# Shaping a nanobody against a Pam3 gp18 domain protein

The target is a cyanophage baseplate Pam3 plug gp18 domain-containing protein from Alphaproteobacteria, possibly just one domain of it. The site spans several strands, which carry both hydrophobic and polar side chains, and their neighbouring loops.

Target sequence: MATIIPFNQSPTANFQFEATFDGKSYIVIVTWNLFGQRFYVNIYDTTGVLILSMPMIGSPDTKDISLTAGYFTTKLVYRVKSNNFEVI

The binder is a 118-residue nanobody, which starts as: QVQLVESGGGLVRPGGSLRLSCAASGSISSFNVLGWYRQAPGKQRELVARIFSGGLTAYADSVKGRFTISRDNAKNAVYLQMNSLKPEDTAVYYCNAEDLRRGGRQYWGQGTQVTVSS

Folding the sequences together gives this model.
Amino acid sequence: MATIIPFNQSPTANFQFEATFDGKSYIVIVTWNLFGQRFYVNIYDTTGVLILSMPMIGSPDTKDISLTAGYFTTKLVYRVKSNNFEVI
Amino acid sequence: QVQLVESGGGLVRPGGSLRLSCAASGSISSFNVLGWYRQAPGKQRELVARIFSGGLTAYADSVKGRFTISRDNAKNAVYLQMNSLKPEDTAVYYCNAEDLRRGGRQYWGQGTQVTVSS
């Protein structure tokens, strides 16, 4: 019962979506960090408070490396091969 | 360099409405996160509302349902529509922009006073 969000970086806007983690709604923004030269995943709650910001670490198809580990039991996984986010 | 200038503050009775505007000297379409903060005398600055580059919004619980944040990229402006105002909304309101591509670099306006009093 995974939610699939295809990643598509726009040259003019950051990629963003809403997701449910542990039964509550959050706002996810994926940005290219100019200083680190890599994508970062930024998660805000619905009151606008930043909960976490971390490098967009990819997962192989056979292993879940959760971007929300330590914060939520719901997983957010970026699948390198398919270029999709999965909410598990 | 980006400059932000707030306007629209003033004195209003409880239950009234105000619309705050924030004019930017640079394009607001390039900012990932735009928002409004407020600071009452003797209190820490608190987040009121945010609008993200794709149009998603977030609100503090104390203002949810009464305030609406919006943006107009053509006018290079951010707005805060404040309805059903209460004395506890009295504060200086600040416009804020955040550039996540530059490590979360923030820009602030000078503030506009909102006073809700009978």
């Amino acid at each position: 019962m995974a939610t699939i969000i295809p990643f598509n970086q726009s040259p003019t806007a950051n990629f963003q979506f809403e997701a449910t983690f542990d039964g509550k709604s959050y706002i996810v923004i994926v940005t290219w960090n100019l200083f680190g030269q890599r994508f970062y995943v930024n998660i805000y709650d619905t009151t606008g408070v930043l909960i976490l910001s971390m490098p967009m670490i990819g997962s192989p198809d056979t292993k879940d490396i959760s971007l929300t580990a330590g914060y939520f039991t719901t997983k957010l996984v970026y699948r390198v091969k398919s270029n999709n986010f999965e909410v598990i | 360099q980006v400059q932000l200038v707030e306007s629209g503050g003033g004195l209003v009775r409880p239950g009234g409405s105000l619309r705050l505007s924030c004019a930017a000297s640079g394009s607001i379409s390039s900012f990932n996160v735009l928002g409004w903060y407020r600071q009452a005398p003797g209190k820490q600055r608190e987040l009121v509302a945010r609008i993200f580059s794709g149009g998603l919004t977030a609100y503090a619980d104390s203002v949810k349902g009464r305030f609406t944040i919006s943006r107009d990229n053509a006018k290079n402006a951010v707005y805060l529509q404040m309805n059903s105002l209460k004395p506890e909304d009295t504060a200086v309101y600040y416009c804020n922009a955040e550039d996540l591509r530059r490590g979360g670099r923030q820009y602030w306006g000078q503030g506009t006073q909102v006073t809700v009093s009978s």

All structures and binding effects here are computed rather than measured, and they may be mistaken.

In the starting model, the binder's CDR2 lies across the strands, with Phe52 against target Ile27, Ile29 and Tyr44. CDR1 meets target Asn14, and CDR3 reaches target Thr31, Leu34 and Phe35. Each mutant is made from, and compared with, the best design so far, which I call the parent sequence.

## p.Phe52Tyr + p.Gly103Glu

With p.Phe52Tyr + p.Gly103Glu, the binder's predicted hold on the target loosens sharply. In the parent, Phe52 covers target Ile27, Ile29 and Tyr44, while binder Gly103 grazes target Asn33 and Phe35. The mutant cannot be placed reliably. A hydroxyl on a hydrophobic patch could be costly, as could a charged side chain replacing glycine, but the two effects are inseparable here.

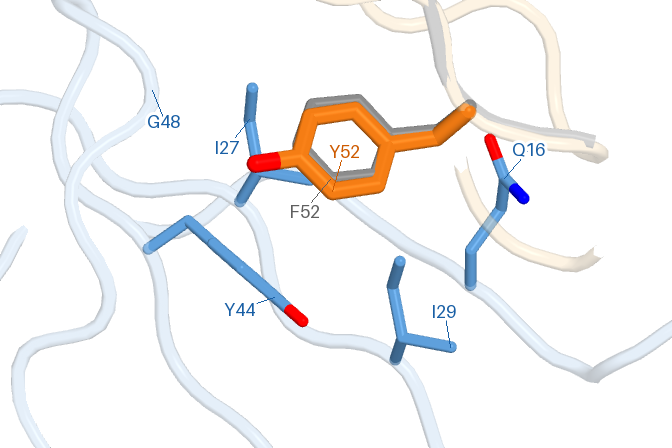
Binder p.Phe52Tyr, overlaid on the parent pose, with the old side chain gray, the new one orange, and target Ile27, Ile29 and Tyr44 blue. In every panel, a dashed line is a polar contact in that particular model; some don't hold up in repeat predictions, and the text doesn't count them.

## p.Phe52Tyr + p.Tyr59Phe

Predicted binding strength for p.Phe52Tyr + p.Tyr59Phe is far lower than for the parent sequence, and again no dependable pose emerges. Binder Tyr59 forms a backbone-to-backbone hydrogen bond with target Thr46, which phenylalanine could also make. Suspicion therefore falls on binder Tyr52, shared with the previous mutant, though it is not tested alone.

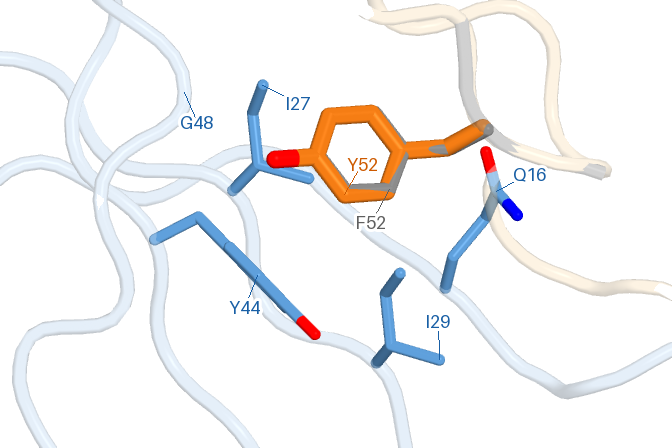
Binder p.Phe52Tyr on the parent pose, beside target Ile27, Ile29 and Tyr44.

## p.Arg101Gln

The binder with p.Arg101Gln is a stronger predicted hit than the parent sequence. Both arginine and glutamine lie against target Leu34 and share a backbone hydrogen bond with it. Elsewhere, packing against target Asn14 passes from binder Asn32 to Ser53. A shorter, neutral side chain may suit this CDR3 position, but the contacts do not clearly explain the gain. Gln101 is carried forward.

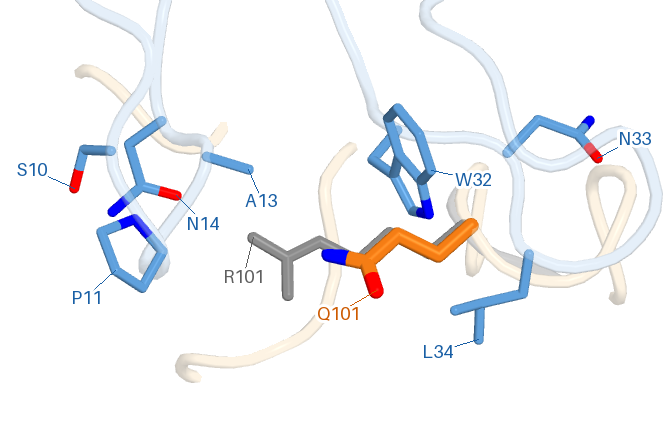
Binder p.Arg101Gln near target Asn14, Trp32, Asn33 and Leu34.

## p.Phe52Leu + p.Gln101Trp

With p.Phe52Leu + p.Gln101Trp, the modelled hold becomes much looser, and the binder's position is uncertain. Leucine remains hydrophobic but lacks the flat ring that covers target Ile27, Ile29 and Tyr44. Tryptophan adds considerable bulk where the binder backbone pairs with target Leu34. Either could be responsible.

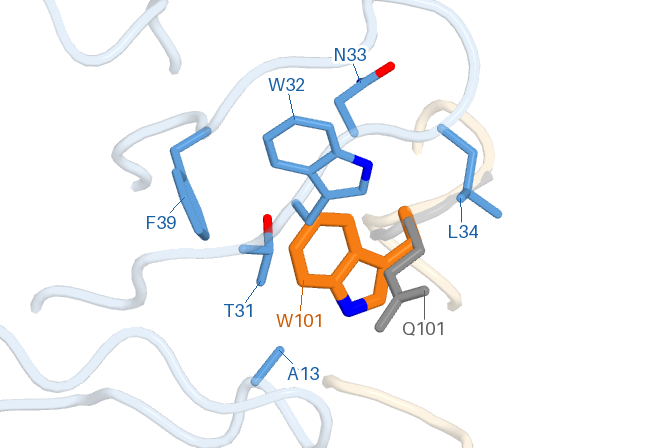
Binder p.Gln101Trp on the parent pose, near target Thr31, Trp32 and Leu34.

## p.Ser53Ile + p.Gln101Phe

Computed binding for p.Ser53Ile + p.Gln101Phe is far weaker than for the parent sequence. Binder Ser53 rests on target Asn14 in the parent, and binder Gln101 on target Leu34. Both become larger and more hydrophobic, so crowding is plausible, but there is no trustworthy mutant pose in which to check it.

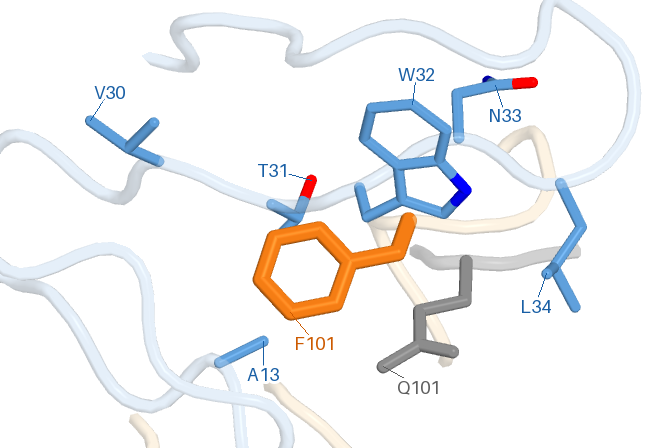
Binder p.Gln101Phe on the parent pose, near target Trp32, Asn33 and Leu34.

## p.Arg50Gly + p.Leu56Gln

The p.Arg50Gly + p.Leu56Gln binder is predicted to be a much weaker hit, without a well-defined pose. In the parent, Arg50 lies against target Gly48 and hydrogen-bonds to its backbone, while binder Leu56 covers target Gln16, Phe17, Glu18 and Ile27. Glycine removes the first side chain and glutamine makes the second polar, so two CDR2 supports may go at once.

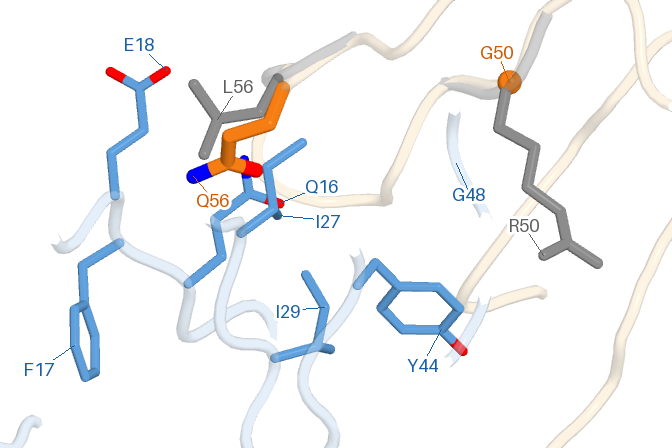
Binder p.Arg50Gly + p.Leu56Gln on the parent pose, with target Gln16, Glu18, Ile27 and Gly48.

## p.Arg105Val

With p.Arg105Val, the predicted hold is essentially unchanged. Neither arginine nor valine at this CDR3 position makes a lasting target contact, which probably explains why losing the charge matters so little. The parent keeps Arg105.

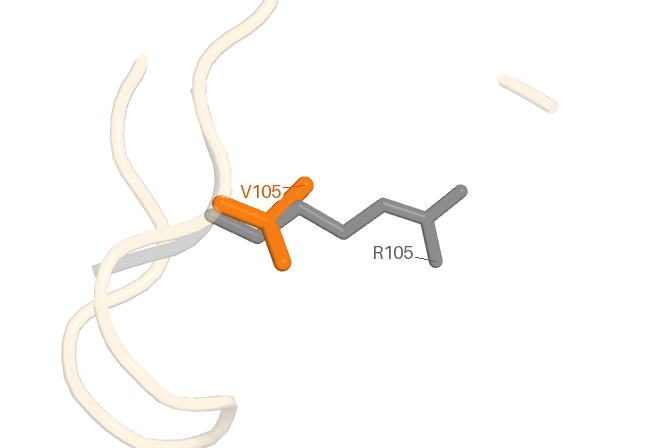
Binder p.Arg105Val, with no target residue near enough to draw.

## p.Ser53Gly + p.Tyr59His

Predicted binding strength for p.Ser53Gly + p.Tyr59His is far higher than for the parent sequence. Where serine packs against target Asn14, glycine only brushes target Asn14 and Gln16. Histidine keeps tyrosine's backbone hydrogen bond to target Thr46.

No added contact accounts for so large a gain. Glycine allows backbone angles that may let CDR2 settle more comfortably, and the smaller histidine may sit better by the target loop. Neither can take sole credit, and both enter the parent sequence.

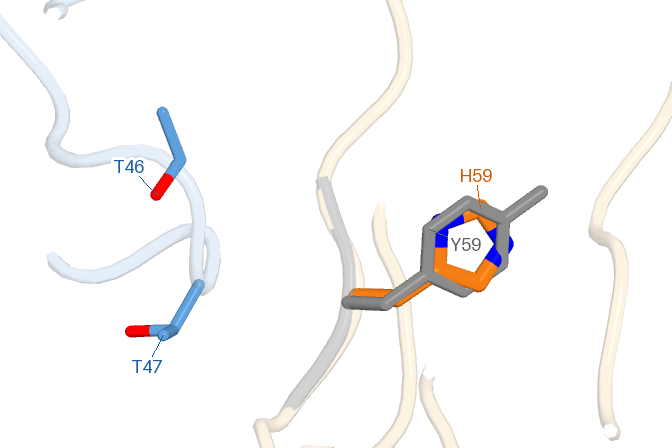
Binder p.Tyr59His beside target Thr46 and Thr47.

## p.Gln106Asn

The binder with p.Gln106Asn is modelled as a comparable hit to the parent sequence. The replacement shortens a CDR3 amide side chain that has no persistent contact with the target at either length. It is not retained.

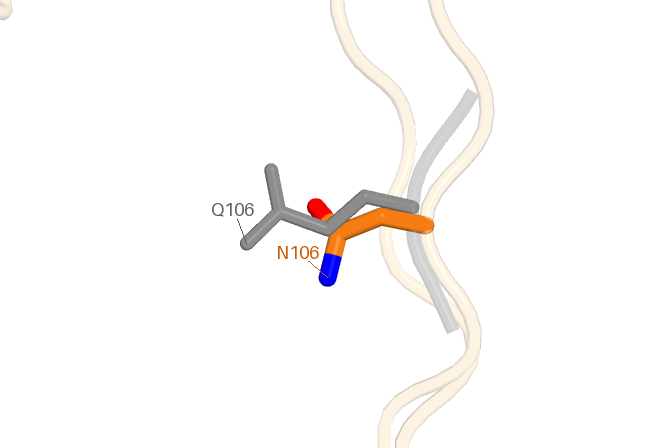
Binder p.Gln106Asn, with no target residue in drawing range.

## p.Arg50Gln + p.Leu56Pro

With p.Arg50Gln + p.Leu56Pro, the computed hold weakens greatly and no convincing placement remains. Glutamine may be too short to reach the backbone of target Gly48 as arginine does. Proline restricts the binder backbone and lacks leucine's reach across target Gln16, Phe17, Glu18 and Ile27. Their separate costs are unknown.

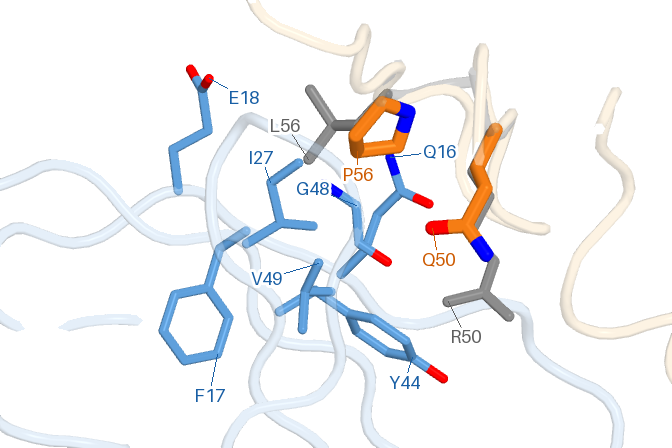
Binder p.Arg50Gln + p.Leu56Pro on the parent pose, with target Gln16, Glu18, Ile27 and Gly48.

## p.Leu56Ser

Binding for p.Leu56Ser is expected to be far weaker than for the parent sequence. Serine still touches target Ile27 and gains hydrogen bonds to target Gln16 and Glu18, but loses leucine's packing across target Gln16, Phe17 and Glu18. This single replacement suggests that covering the strand is worth more than bonding to its polar groups, which water can already satisfy.

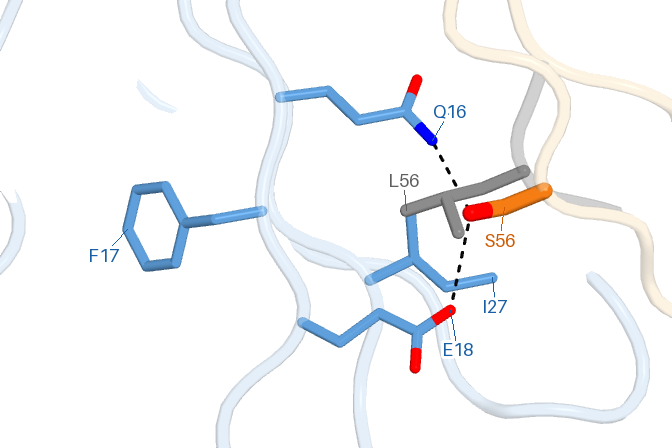
Binder p.Leu56Ser with target Gln16, Phe17, Glu18 and Ile27.

## p.Gly53Asn + p.Ala58Leu

The p.Gly53Asn + p.Ala58Leu binder is a far weaker predicted hit, and its placement is unreliable. In the parent, Gly53 skims target Asn14 and Gln16, and binder Ala58 nestles against target Thr46 and Thr47. Extra bulk at either position might push CDR2 off the surface.

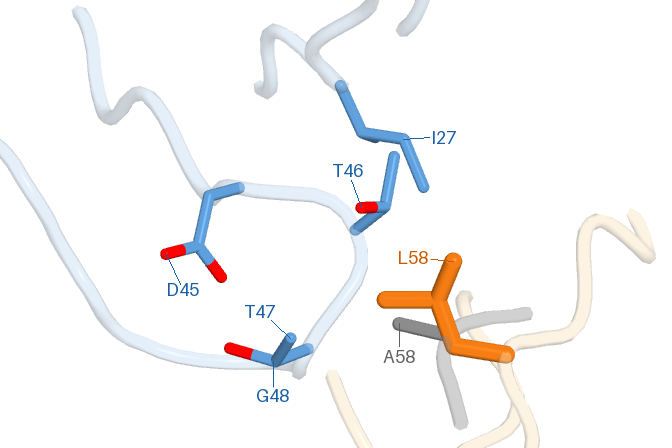
Binder p.Ala58Leu beside target Asp45, Thr46, Thr47 and Gly48.

## p.Ser30Arg

With p.Ser30Arg, the modelled hold stays about the same. This CDR1 serine has no stable partner on the target, and arginine finds none despite its length and charge. The parent keeps serine.

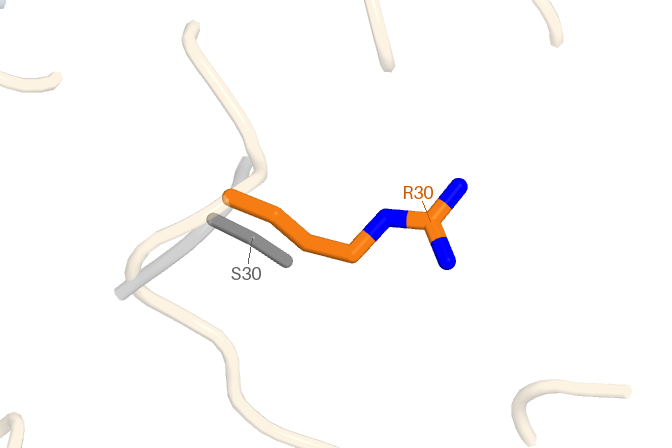
Binder p.Ser30Arg, with no target residue close enough to show.

## p.Leu56Ser + p.Arg102Leu

Predicted binding strength for p.Leu56Ser + p.Arg102Leu falls far below that of the parent sequence. Serine hydrogen-bonds to target Glu18 but packs only against target Ile27. Binder Leu102 keeps arginine's contact with target Phe35 and loses target Leu34. Binder Asn32 gains packing and a hydrogen bond with target Asn14, without rescuing the mutant. Since p.Leu56Ser is very damaging alone, the effect of p.Arg102Leu remains unclear.

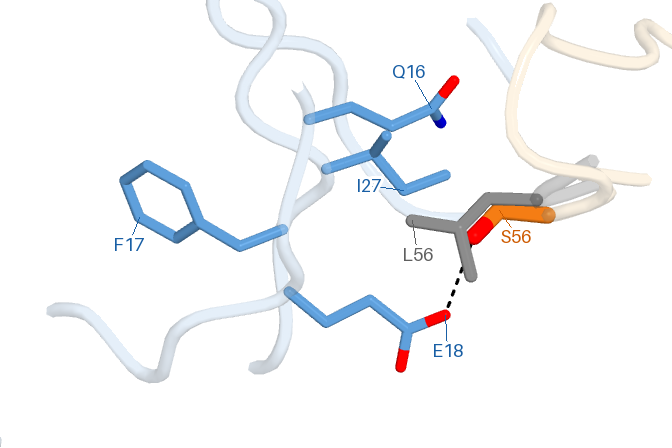
Binder p.Leu56Ser facing target Gln16, Phe17, Glu18 and Ile27.

## p.Phe52Leu + p.Gly53Ser

The binder with p.Phe52Leu + p.Gly53Ser is computed to be a much weaker hit, with no settled pose. It loses the ring over target Ile27, Ile29 and Tyr44 and restores serine near target Asn14. Both mutants carrying Leu52 fare badly, which suggests the ring matters, but this one also undoes part of an earlier favorable pair.

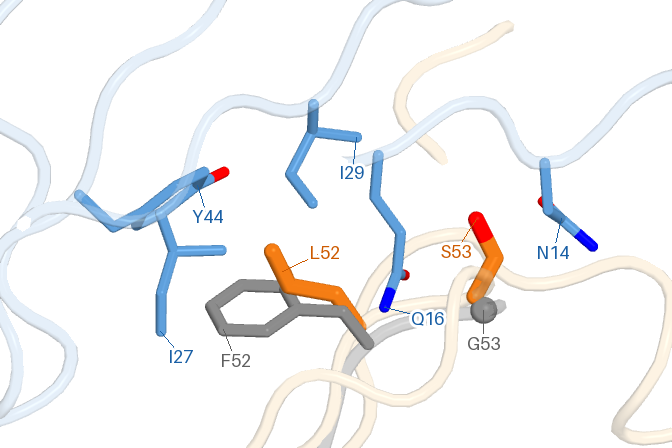
Binder p.Phe52Leu + p.Gly53Ser on the parent pose, with target Asn14, Ile27, Ile29 and Tyr44.

## p.Arg105Val on the current parent

With p.Arg105Val, now alongside binder Gly53 and His59, the predicted hold is again about unchanged. Neither side chain engages the target consistently, and the parent sequence stays as it is.

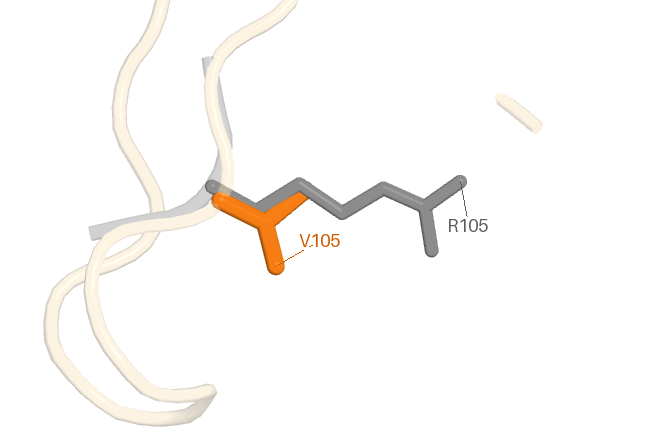
Binder p.Arg105Val, again with no target residue near enough to draw.

## p.Asn32Gln + p.Arg105Val

Modelled binding strength for p.Asn32Gln + p.Arg105Val is higher than for the parent sequence. Binder residue 32 packs against target Thr31 before and after, while binder residue 105 still lacks a steady partner. Because valine alone is neutral on this same parent, glutamine is the likelier source of the gain. Its extra methylene may improve the fit, although the contacts show no difference. Both replacements are carried forward.

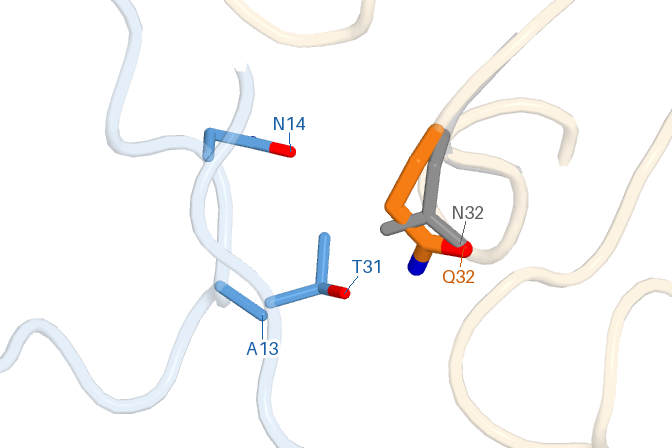
Binder p.Asn32Gln with target Ala13, Asn14 and Thr31.

## p.Val33Thr

The binder with p.Val33Thr is a weaker predicted hit than the parent sequence. Valine and threonine have similar shapes, and both only graze target Tyr44, so the contacts do not explain the loss. The hydroxyl may be unwelcome at the edge of the hydrophobic patch.

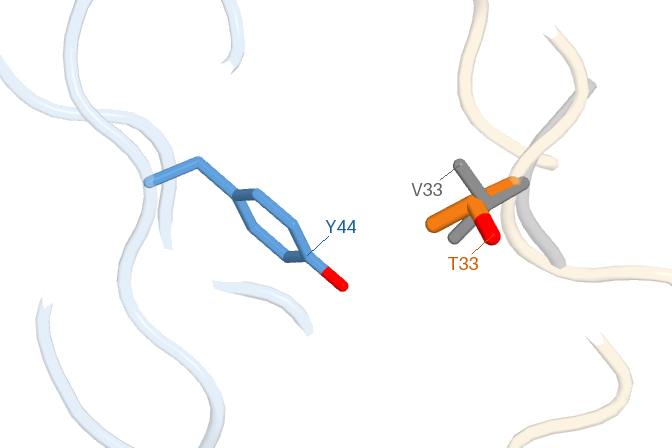
Binder p.Val33Thr next to target Tyr44.

## p.Phe52Ile + p.Leu56Pro

With p.Phe52Ile + p.Leu56Pro, the predicted hold loosens greatly. Isoleucine keeps target Ile27 and Tyr44 but loses Ile29, and proline retains only target Ile27 among leucine's partners. The losses extend further: binder Gln32 leaves target Thr31, and target Thr46 loses both its packing with binder Ala58 and its backbone bond with binder His59. This suggests that the central CDR2 side chains help seat the surrounding interface.

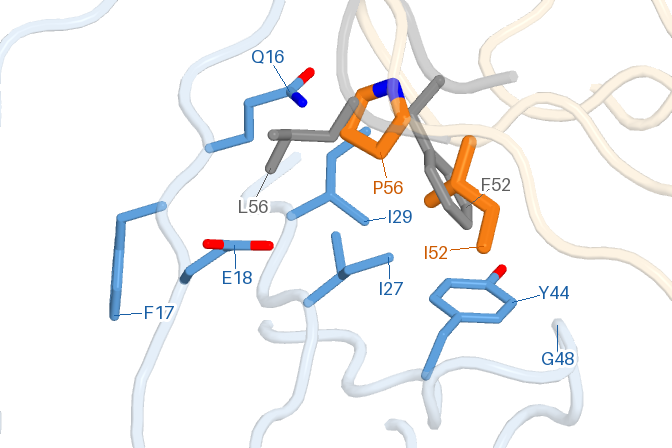
Binder p.Phe52Ile + p.Leu56Pro with target Gln16, Glu18, Ile27, Ile29 and Tyr44.

## The resulting design and what the target wants

The best design carries p.Asn32Gln + p.Ser53Gly + p.Tyr59His + p.Arg101Gln + p.Arg105Val. Its predicted binding is far stronger than that of the starting nanobody, and its interface is modelled with confidence.

Final sequence: QVQLVESGGGLVRPGGSLRLSCAASGSISSFQVLGWYRQAPGKQRELVARIFGGGLTAHADSVKGRFTISRDNAKNAVYLQMNSLKPEDTAVYYCNAEDLQRGGVQYWGQGTQVTVSS

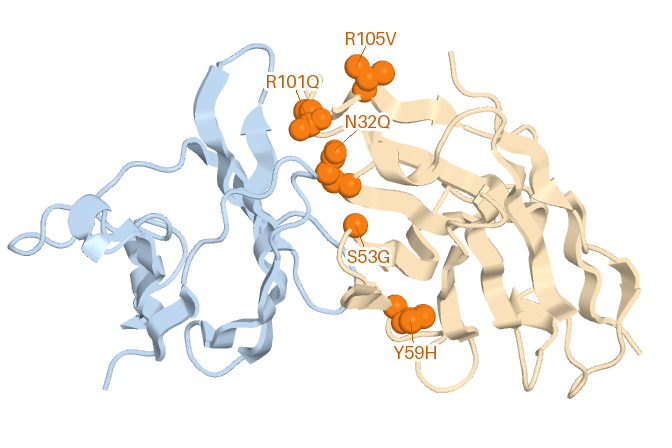
The final complex, with the target pale blue, the binder pale orange, and side chains that differ from the start as orange spheres.

The predictions favor a hydrophobic centre in the binder's CDR2: Phe52 over target Ile27, Ile29 and Tyr44, and leucine at binder position 56 across target Gln16, Phe17, Glu18 and Ile27. The case for leucine is the cleanest, because Phe52 is only ever replaced alongside another residue.

Beside this centre, the target's Thr46 to Gly48 loop is held by binder Arg50, a small Ala58 and the backbone of His59, with framework Leu47 and Lys64 also in contact. The backbone of binder Gly54 bonds to target Gln16, and the models prefer binder Gly53 and His59 as a pair. Farther out, they favor neutral glutamines at binder positions 32 and 101, against target Thr31 and Leu34 respectively, and valine over threonine at binder position 33. Binder Leu100 and Arg102 complete the cover of target Thr31, Leu34 and Phe35.

The predictions argue against trading binder Leu56's packing for hydrogen bonds. On the weaker evidence of paired replacements, they also disfavor altering the binder's Phe52, shortening Arg50, adding bulk at 53 or 58, or placing an aromatic ring at 101. The replacements tried at binder positions 30, 105 and 106, which lack steady target contacts, make little predicted difference on their own.